# Designing a minibinder against Endonuclease III

The target was bacterial Endonuclease III.

Target sequence: MNEKKSGESRVEGREPEARSVAAICRRLRKSHGPVEWPEQWPVLDELVATILSQNTSDKNSSAAFEELRRTFADWDAVRRAPAAKIARAIRSGGLSKQKAPRIKAILQRIHEERGALSLEFLHDMRAPEAAAWLSAFPGVGPKTAACVLLFACRKPVLPVDTHVHRVSRRLGLIGQKVDAVKAHRQLAAMVPPRLVLEFHILLIRHGRTVCLAQRPKCEACPLFDLCPEGHRRSSTPSFPSSALRHSAP

Starting binder sequence: MKEELVKLYKELKKLLEENPKDYDDETAVKLVSIKEKFMKLYDNASEEEKDEAIDLKDIFLELYDNF

Modelled complex:
Amino acid sequence: MNEKKSGESRVEGREPEARSVAAICRRLRKSHGPVEWPEQWPVLDELVATILSQNTSDKNSSAAFEELRRTFADWDAVRRAPAAKIARAIRSGGLSKQKAPRIKAILQRIHEERGALSLEFLHDMRAPEAAAWLSAFPGVGPKTAACVLLFACRKPVLPVDTHVHRVSRRLGLIGQKVDAVKAHRQLAAMVPPRLVLEFHILLIRHGRTVCLAQRPKCEACPLFDLCPEGHRRSSTPSFPSSALRHSAP
Amino acid sequence: MKEELVKLYKELKKLLEENPKDYDDETAVKLVSIKEKFMKLYDNASEEEKDEAIDLKDIFLELYDNF
């Protein structure tokens, strides 16, 4: 009998097929539609766009990337520009005074090591080595490296954002107190390579529309019968986060 | 610990409400600082404290990511 209660969802992981990644993807695909590859970008473009997306919205980072591309003729022009000019171009993306020297330093290091401002060689590198190579840059963590390799290189490297983390935790695929670093490793080992894109995208869609941080729509969730968190919430009040009731608008 | 996490959530919410569309780098640094403090307190908390605050953590991170 599992004696641990509210802080650790007991996963009865020997249920046939019940919480397999494949089963989850099948149900979410039916509910949220099929997943197609997004437009594939040059690897360096993807890296810079992903850095710009850190700690900001998609709208703000897209605007920053577009302005950067409009302001400078090519990446060599960005590399050679004063950090202040780069910062002005990416201002809409937030943290521009921190991101600009980081981008400049990354471009400088690529130039010095490769002789050209291109990361296309990563296409030919095995995923673990490519991830390690990218992560050697300051400000490029596991999620950023995974995003670049998945979207630009179409390598099966799983990015774990807050939606993927929350949904996976609530489904019992990872433990309740597993932090983002451990979650990245555990989910990467669990998700079959052919399902990496689908798992990533479908869990984000699900987290944005159904498995909300506040008041998840568990009784309408296509995963309800598979989800220990869903059963727990439908059987007990969700007010253990009572302090948030005073914080809501 | 939960009271401090609620305080940080309120600080985040207030800062985002004061800057609904665009914000300068100074505001962005404050937002990152608030997130770092929140996550440091949460990650170092006891198992029982984490159980009590896990929904707040989810809500905090969603607000932070969706500003």

Every structure and every verdict on binding here came from a computed prediction, not a measurement.

## Step 1: Y23K and F67L

The binder's loop residues Y23 and F67 only grazed the target, Y23 at N55 and T56, and F67 at T56 and S57. Together, Y23K and F67L were predicted to strengthen binding, and this design became the current lead.

K23 made no lasting contact, while L67 settled against the target's N55. The smaller leucine may have fitted better there, though neither substitution was tested alone.

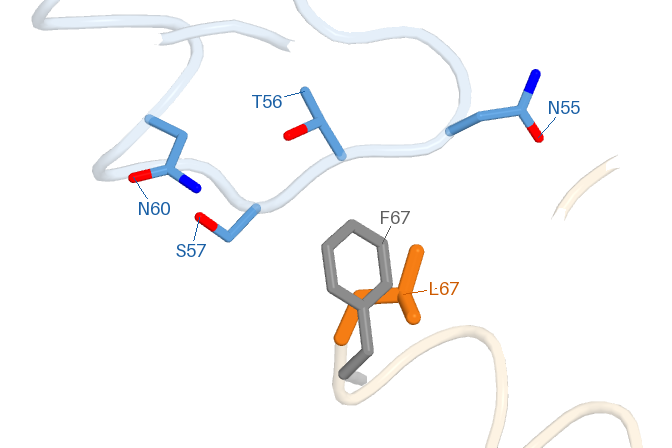
F67L, with the old side chain in gray, the new one in orange, and target residues N55, T56, S57 and N60 in blue. Throughout, dashed lines are the polar contacts of just the one model drawn; the text counts only contacts that most of the models share.

## Step 2: E47R and E62H

In the binder's third helix, E47 rested against the target's K177, and E62 hydrogen-bonded to the backbone of target A213. With E47R and E62H, predicted affinity decreased sharply, and the lead stayed.

The model found no reliable placement for this binder. Arginine may have been repelled by K177, and histidine may have failed to keep the backbone bond.

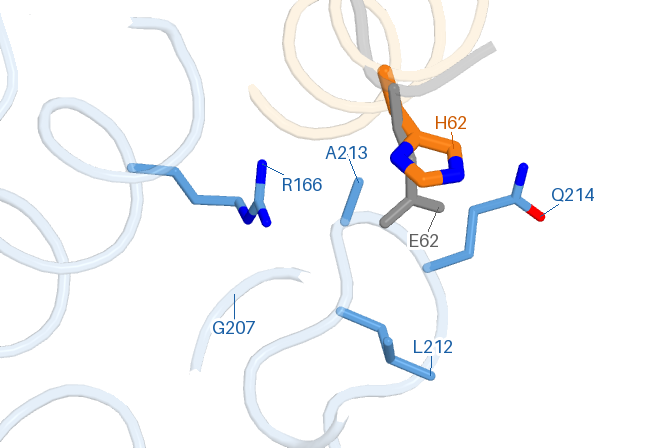
E62H, with target residues R166, L212, A213 and Q214.

## Step 3: A28M and D65K

A28M enlarged a second-helix alanine lying against the target's L95, and D65K reversed the charge of a third-helix residue hydrogen-bonded to target T162. By the model, the variant was far less likely to bind, and it was dropped.

No dependable arrangement emerged, so crowding at L95 and a poorly suited lysine near T162 were only possible explanations.

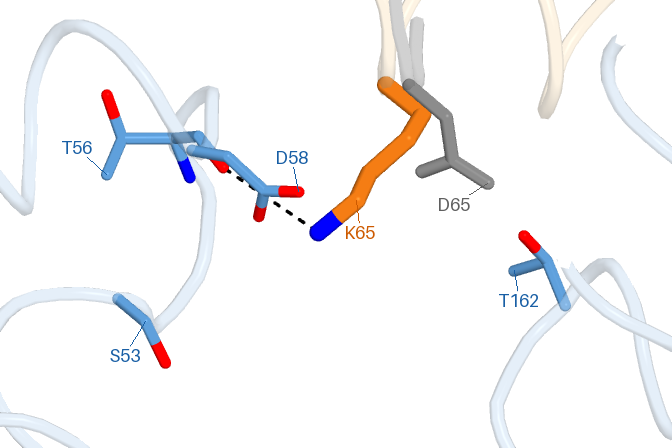
D65K, with the target's S53, T56, D58 and T162.

## Step 4: D51P, I59E and Y64E

Along the third helix, D51 formed a salt bridge with target K177, I59 leaned on target A213 and Q214, and Y64 hydrogen-bonded to target N55. Combining D51P, I59E and Y64E was predicted to weaken binding greatly, leaving the lead unchanged.

The binder's position became uncertain. Proline can disrupt a helix, and glutamate is a poor stand-in for a hydrophobic or aromatic side chain, so any of these could have contributed.

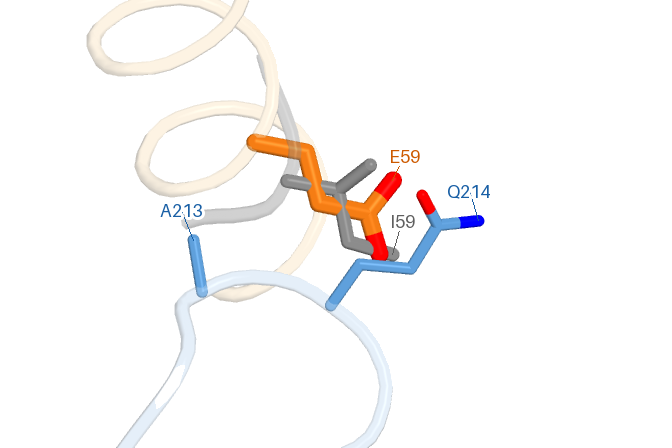
I59E, with target residues A213 and Q214.

## Step 5: V32S and E47A

V32S replaced a second-helix valine touching the target's N55 and L95, while E47A removed the acid beside target K177. Predicted affinity decreased, and neither was kept.

A47 still reached K177, but S32 had no stable partner. The binder shifted, and its D25 lost backbone hydrogen bonds to target L95 and S96. Serine was perhaps too small and polar to cover L95.

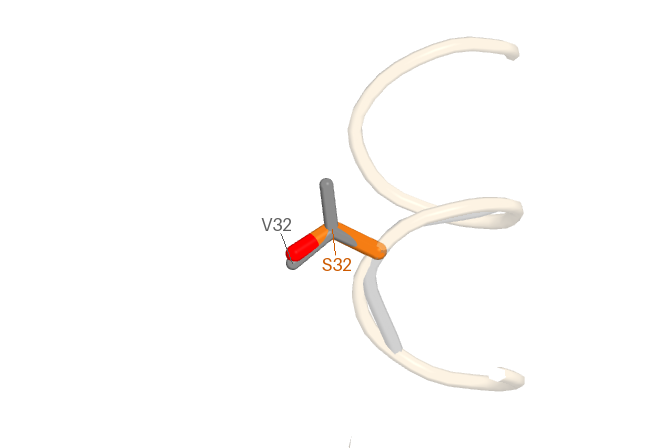
V32S, with the old binder laid onto the new pose and no target residue close enough to draw.

## Step 6: A28T and E47Q

A28T added a branched side chain beside target L95, and E47Q neutralized the residue touching target K177. The model made this design less likely to bind, so the lead held.

Both new residues kept those partners, while the binder's D65 no longer nestled against target T162. The contacts explained little, although losing the charge near K177 could have mattered.

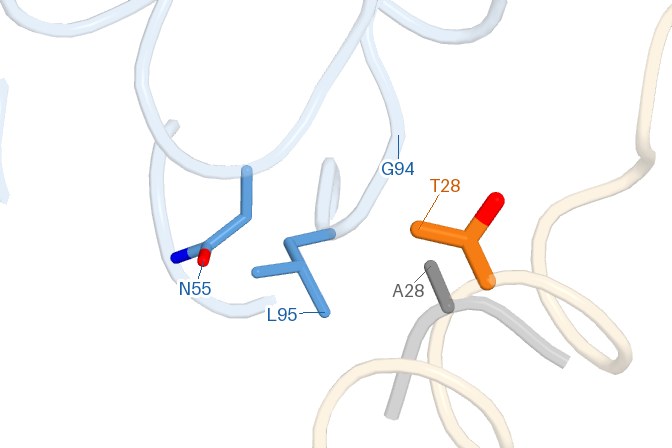
A28T, with target residues N55, G94 and L95.

## Step 7: D25T and D51W

D25, in the second helix, hydrogen-bonded to the target's backbone at L95, S96 and K97, and to the S96 side chain. D51 paired with target K177. D25T and D51W brought a large decrease in predicted affinity and were discarded.

T25 merely brushed target K97 and Q98, and W51 lay against target Q176. The binder moved: its D22 took up backbone bonds to L95 and S96, but its A28 and V32 left L95. Those new bonds apparently could not offset the losses.

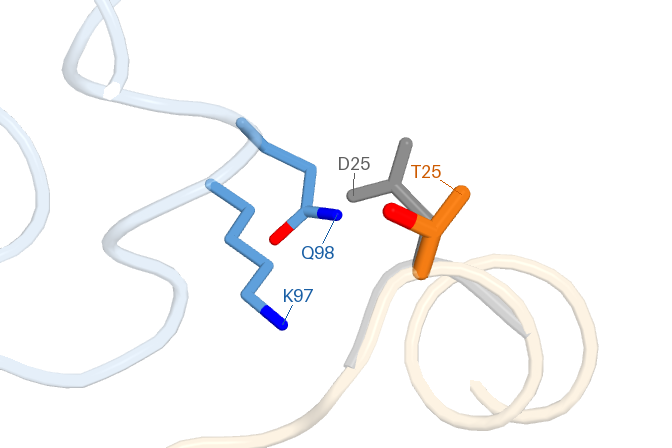
D25T near target K97 and Q98, with the old binder laid onto the new pose.

## Step 8: A28W and V29T

The binder's A28 sat against target L95, while its neighbor V29 skimmed target L95 and Q98. A28W with V29T was predicted to weaken binding, and the pair was set aside.

W28 contacted target T56 and G94 instead of L95, which T29 only grazed. The indole ring was probably too large for the space alanine had occupied.

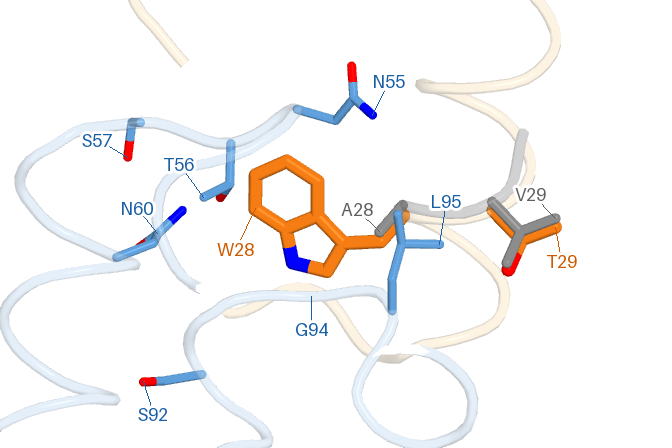
A28W and V29T, with target residues including N55, T56, G94 and L95.

## Step 9: V29E and V32L

V29E put an acid where valine had lightly touched target L95 and Q98, and V32L lengthened the side chain meeting target N55 and L95. Predicted affinity increased, and both substitutions entered the current lead.

L32 rested on L95 but no longer on N55, and E29 remained peripheral. Leucine may have made a better hydrophobic match for L95, though the glutamate could also have helped.

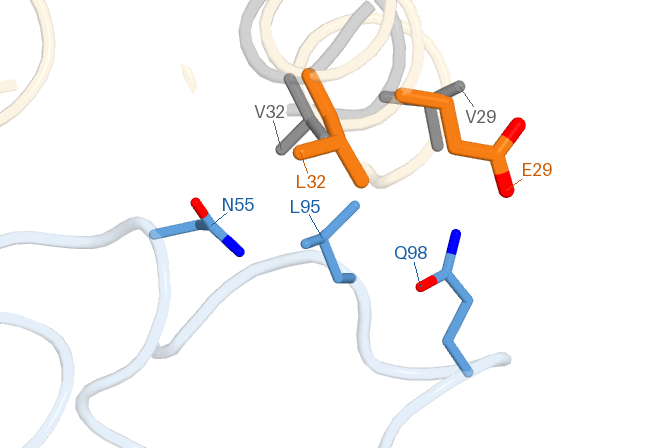
V32L and V29E, with target residues N55, L95 and Q98.

## Step 10: E29D, K35E and E47H

The binder's E29 had faint contact with target L95 and Q98, as did K35 with target N55, while E47 lay against target K177. With E29D, K35E and E47H, the design was much less likely to bind, by the model, and was not retained.

It could not be placed with confidence, which left the cause open. Once again, the charge facing K177 had gone.

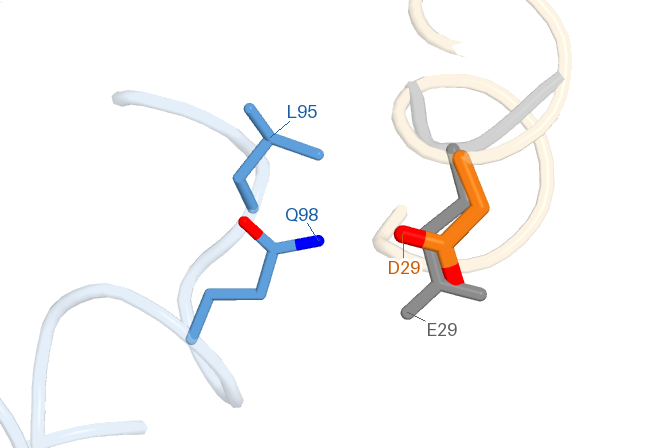
E29D near target L95 and Q98, with the variant laid onto the earlier design's pose.

## Step 11: A28R, K57G and D58L

A28 touched target L95, and K57 sat near the like-charged target R169. The binder's D58 formed salt bridges with target R169 and R170 and contacted R166 and A213. Together, A28R, K57G and D58L were predicted to weaken binding severely, and the lead stood.

The binder adopted a different orientation, with R28 making only glancing contacts, G57 none that lasted, and L58 lying against R169. Bulk at position 28, a helix-loosening glycine and the lost salt bridges were all plausible contributors.

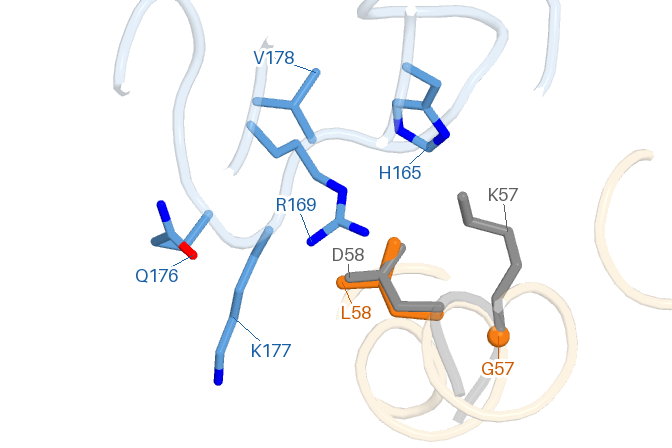
D58L and K57G near target H165, R169, Q176 and K177, with the old binder laid onto the new pose.

## Step 12: D25H and E29G

D25H replaced the aspartate bonded to the target's backbone from L95 to K97, and E29G removed a side chain at the edge of target L95 and Q98. Predicted affinity fell steeply, so neither was carried forward.

H25 touched L95 and K97 but kept only the backbone bond to K97. The binder slid, and its K50 left target K177. Histidine probably could not reproduce the carboxylate's hydrogen bonding, and glycine may have destabilized the helix.

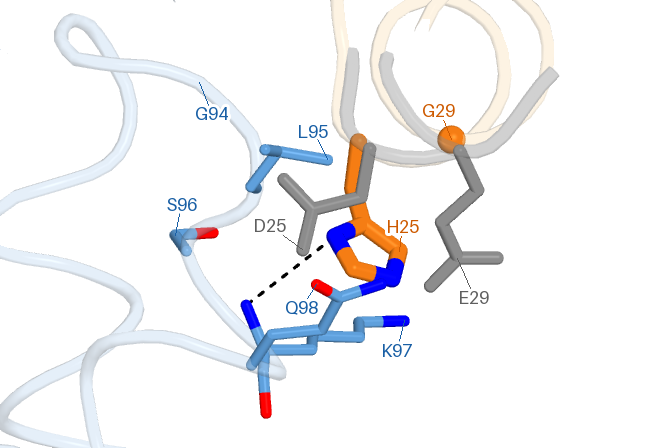
D25H and E29G, with target residues G94 through Q98.

## Step 13: K23T and I59L

The binder's K23 had no persistent partner, whereas I59 lay across target A213 and Q214. By the model, K23T and I59L made binding far less likely, and the lead remained.

T23 brushed target G94, and L59 retained Q214 but lost A213. Isoleucine's shape may have mattered, but these modest changes did not fully explain so large a decline.

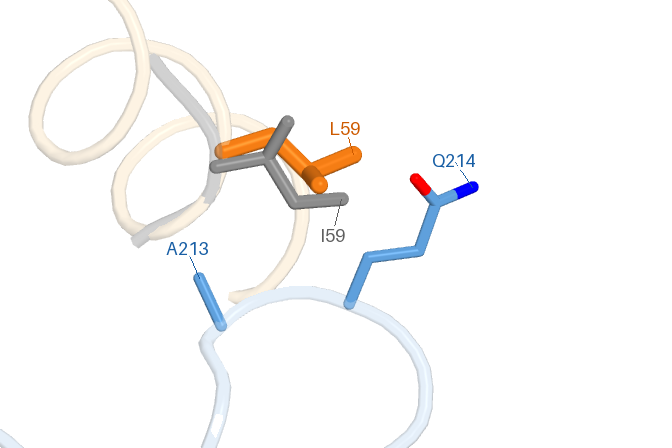
I59L, with target residues A213 and Q214.

## Step 14: D22S and D58Y

D22S altered a loop residue that grazed target N60, and D58Y replaced the acid bridging target R169 and R170. Predicted affinity was essentially unchanged, and the current lead was kept.

S22 had no regular contact. Y58 hydrogen-bonded to target H165 and lay against H165, R166 and A213. The binder lost its K50 contact with K177 and its D65 bond to T162, but its K57 was no longer near R169. The ring's contacts and reduced repulsion may have balanced the losses, salt bridges included.

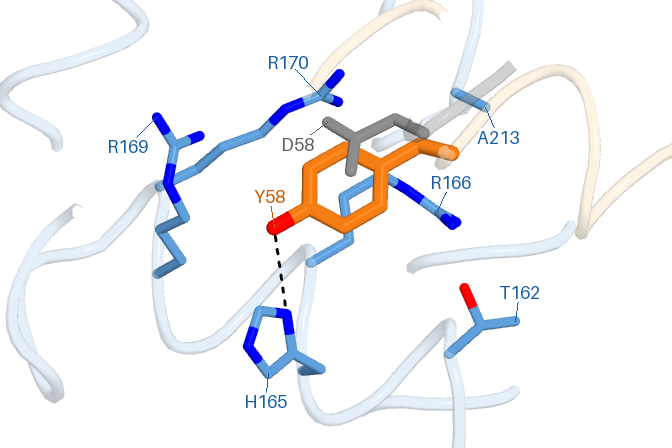
D58Y, with target residues H165, R166, R169, R170 and A213.

## Step 15: K10F, K13R and E47D

K10F and K13R changed first-helix residues with no sustained target contact, and E47D shortened the acid beside target K177. This combination was predicted to strengthen binding and became the current lead.

F10 and R13 stayed off the interface, D47 still met K177, and the binder's E29 now rested against target L95. A subtle adjustment in fit may have helped, but no single substitution could be credited.

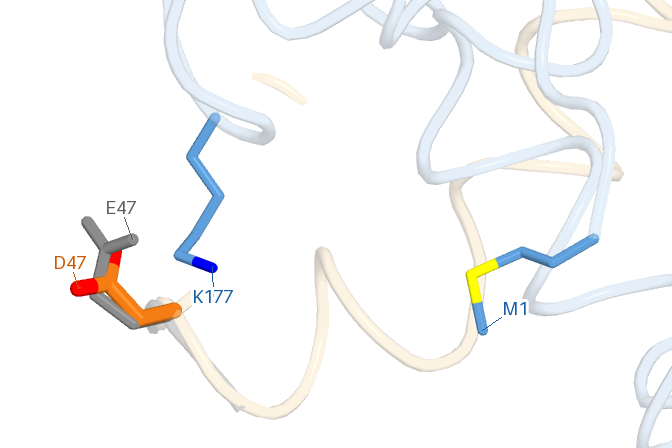
E47D, with target residues M1 and K177.

## Step 16: Y64H and N66E

The binder's Y64 lay against target N55 and hydrogen-bonded to it, while N66 had no consistent partner. After Y64H and N66E, predicted affinity decreased, and both were left behind.

H64 scarcely reached N55, and E66 gained no contact. The shorter ring probably could not span the distance that tyrosine had.

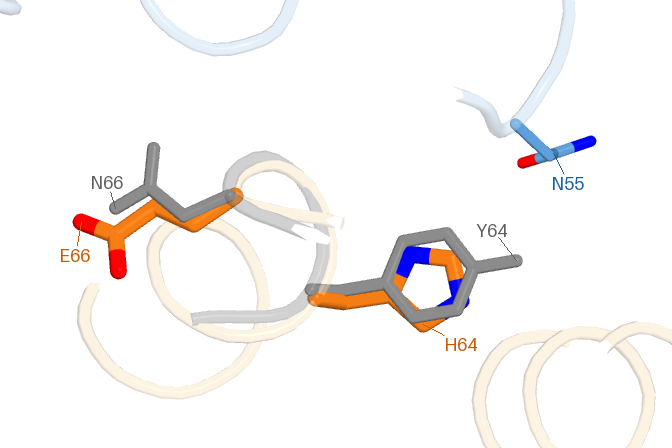
Y64H and N66E, with target residue N55.

## The final design: K10F, K13R, Y23K, V29E, V32L, E47D and F67L

The best design came from step 15 and included the substitutions from steps 1 and 9. By the model, it was far more likely to bind than the starting design, and its interface was predicted with confidence.

Final binder sequence: MKEELVKLYFELRKLLEENPKDKDDETAEKLLSIKEKFMKLYDNASDEEKDEAIDLKDIFLELYDNL

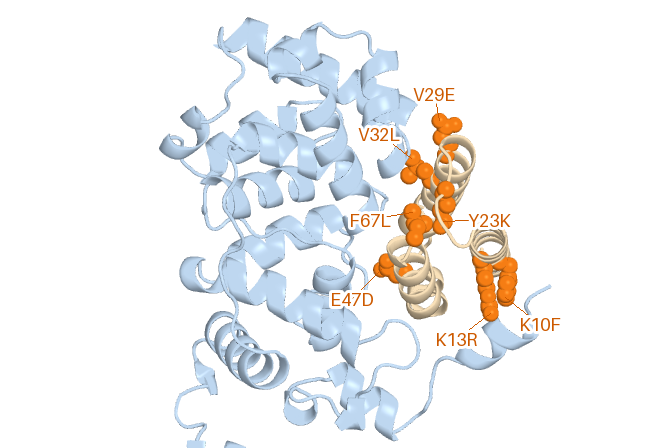
The final complex, with the target in pale blue, the binder in pale orange, and side chains that differ from the start as orange spheres.

## What the predictions favored

On the binder's second helix, the predictions favored aspartate at 25 to hydrogen-bond with the target's backbone from L95 to K97. Target L95 was best covered by a small alanine at 28 and a hydrophobic leucine at 32, with E29 alongside.

On the third helix, they favored acids at 47 and 51 facing target K177, isoleucine at 59 against A213 and Q214, and tyrosine at 64 reaching N55. The binder's K35, E62 and D65 supplied hydrogen bonds to target N55, A213 and T162, respectively, and its D55 paired with target R233. Aspartate at 58 bridged target R169 and R170, although tyrosine appeared tolerable.

The predictions argued against enlarging A28, placing a small polar residue at 32, removing the acid at 47 or 51, replacing D25, I59 or Y64, and putting glycine or proline into these helices. Because substitutions always came in groups, each of these preferences remained an inference.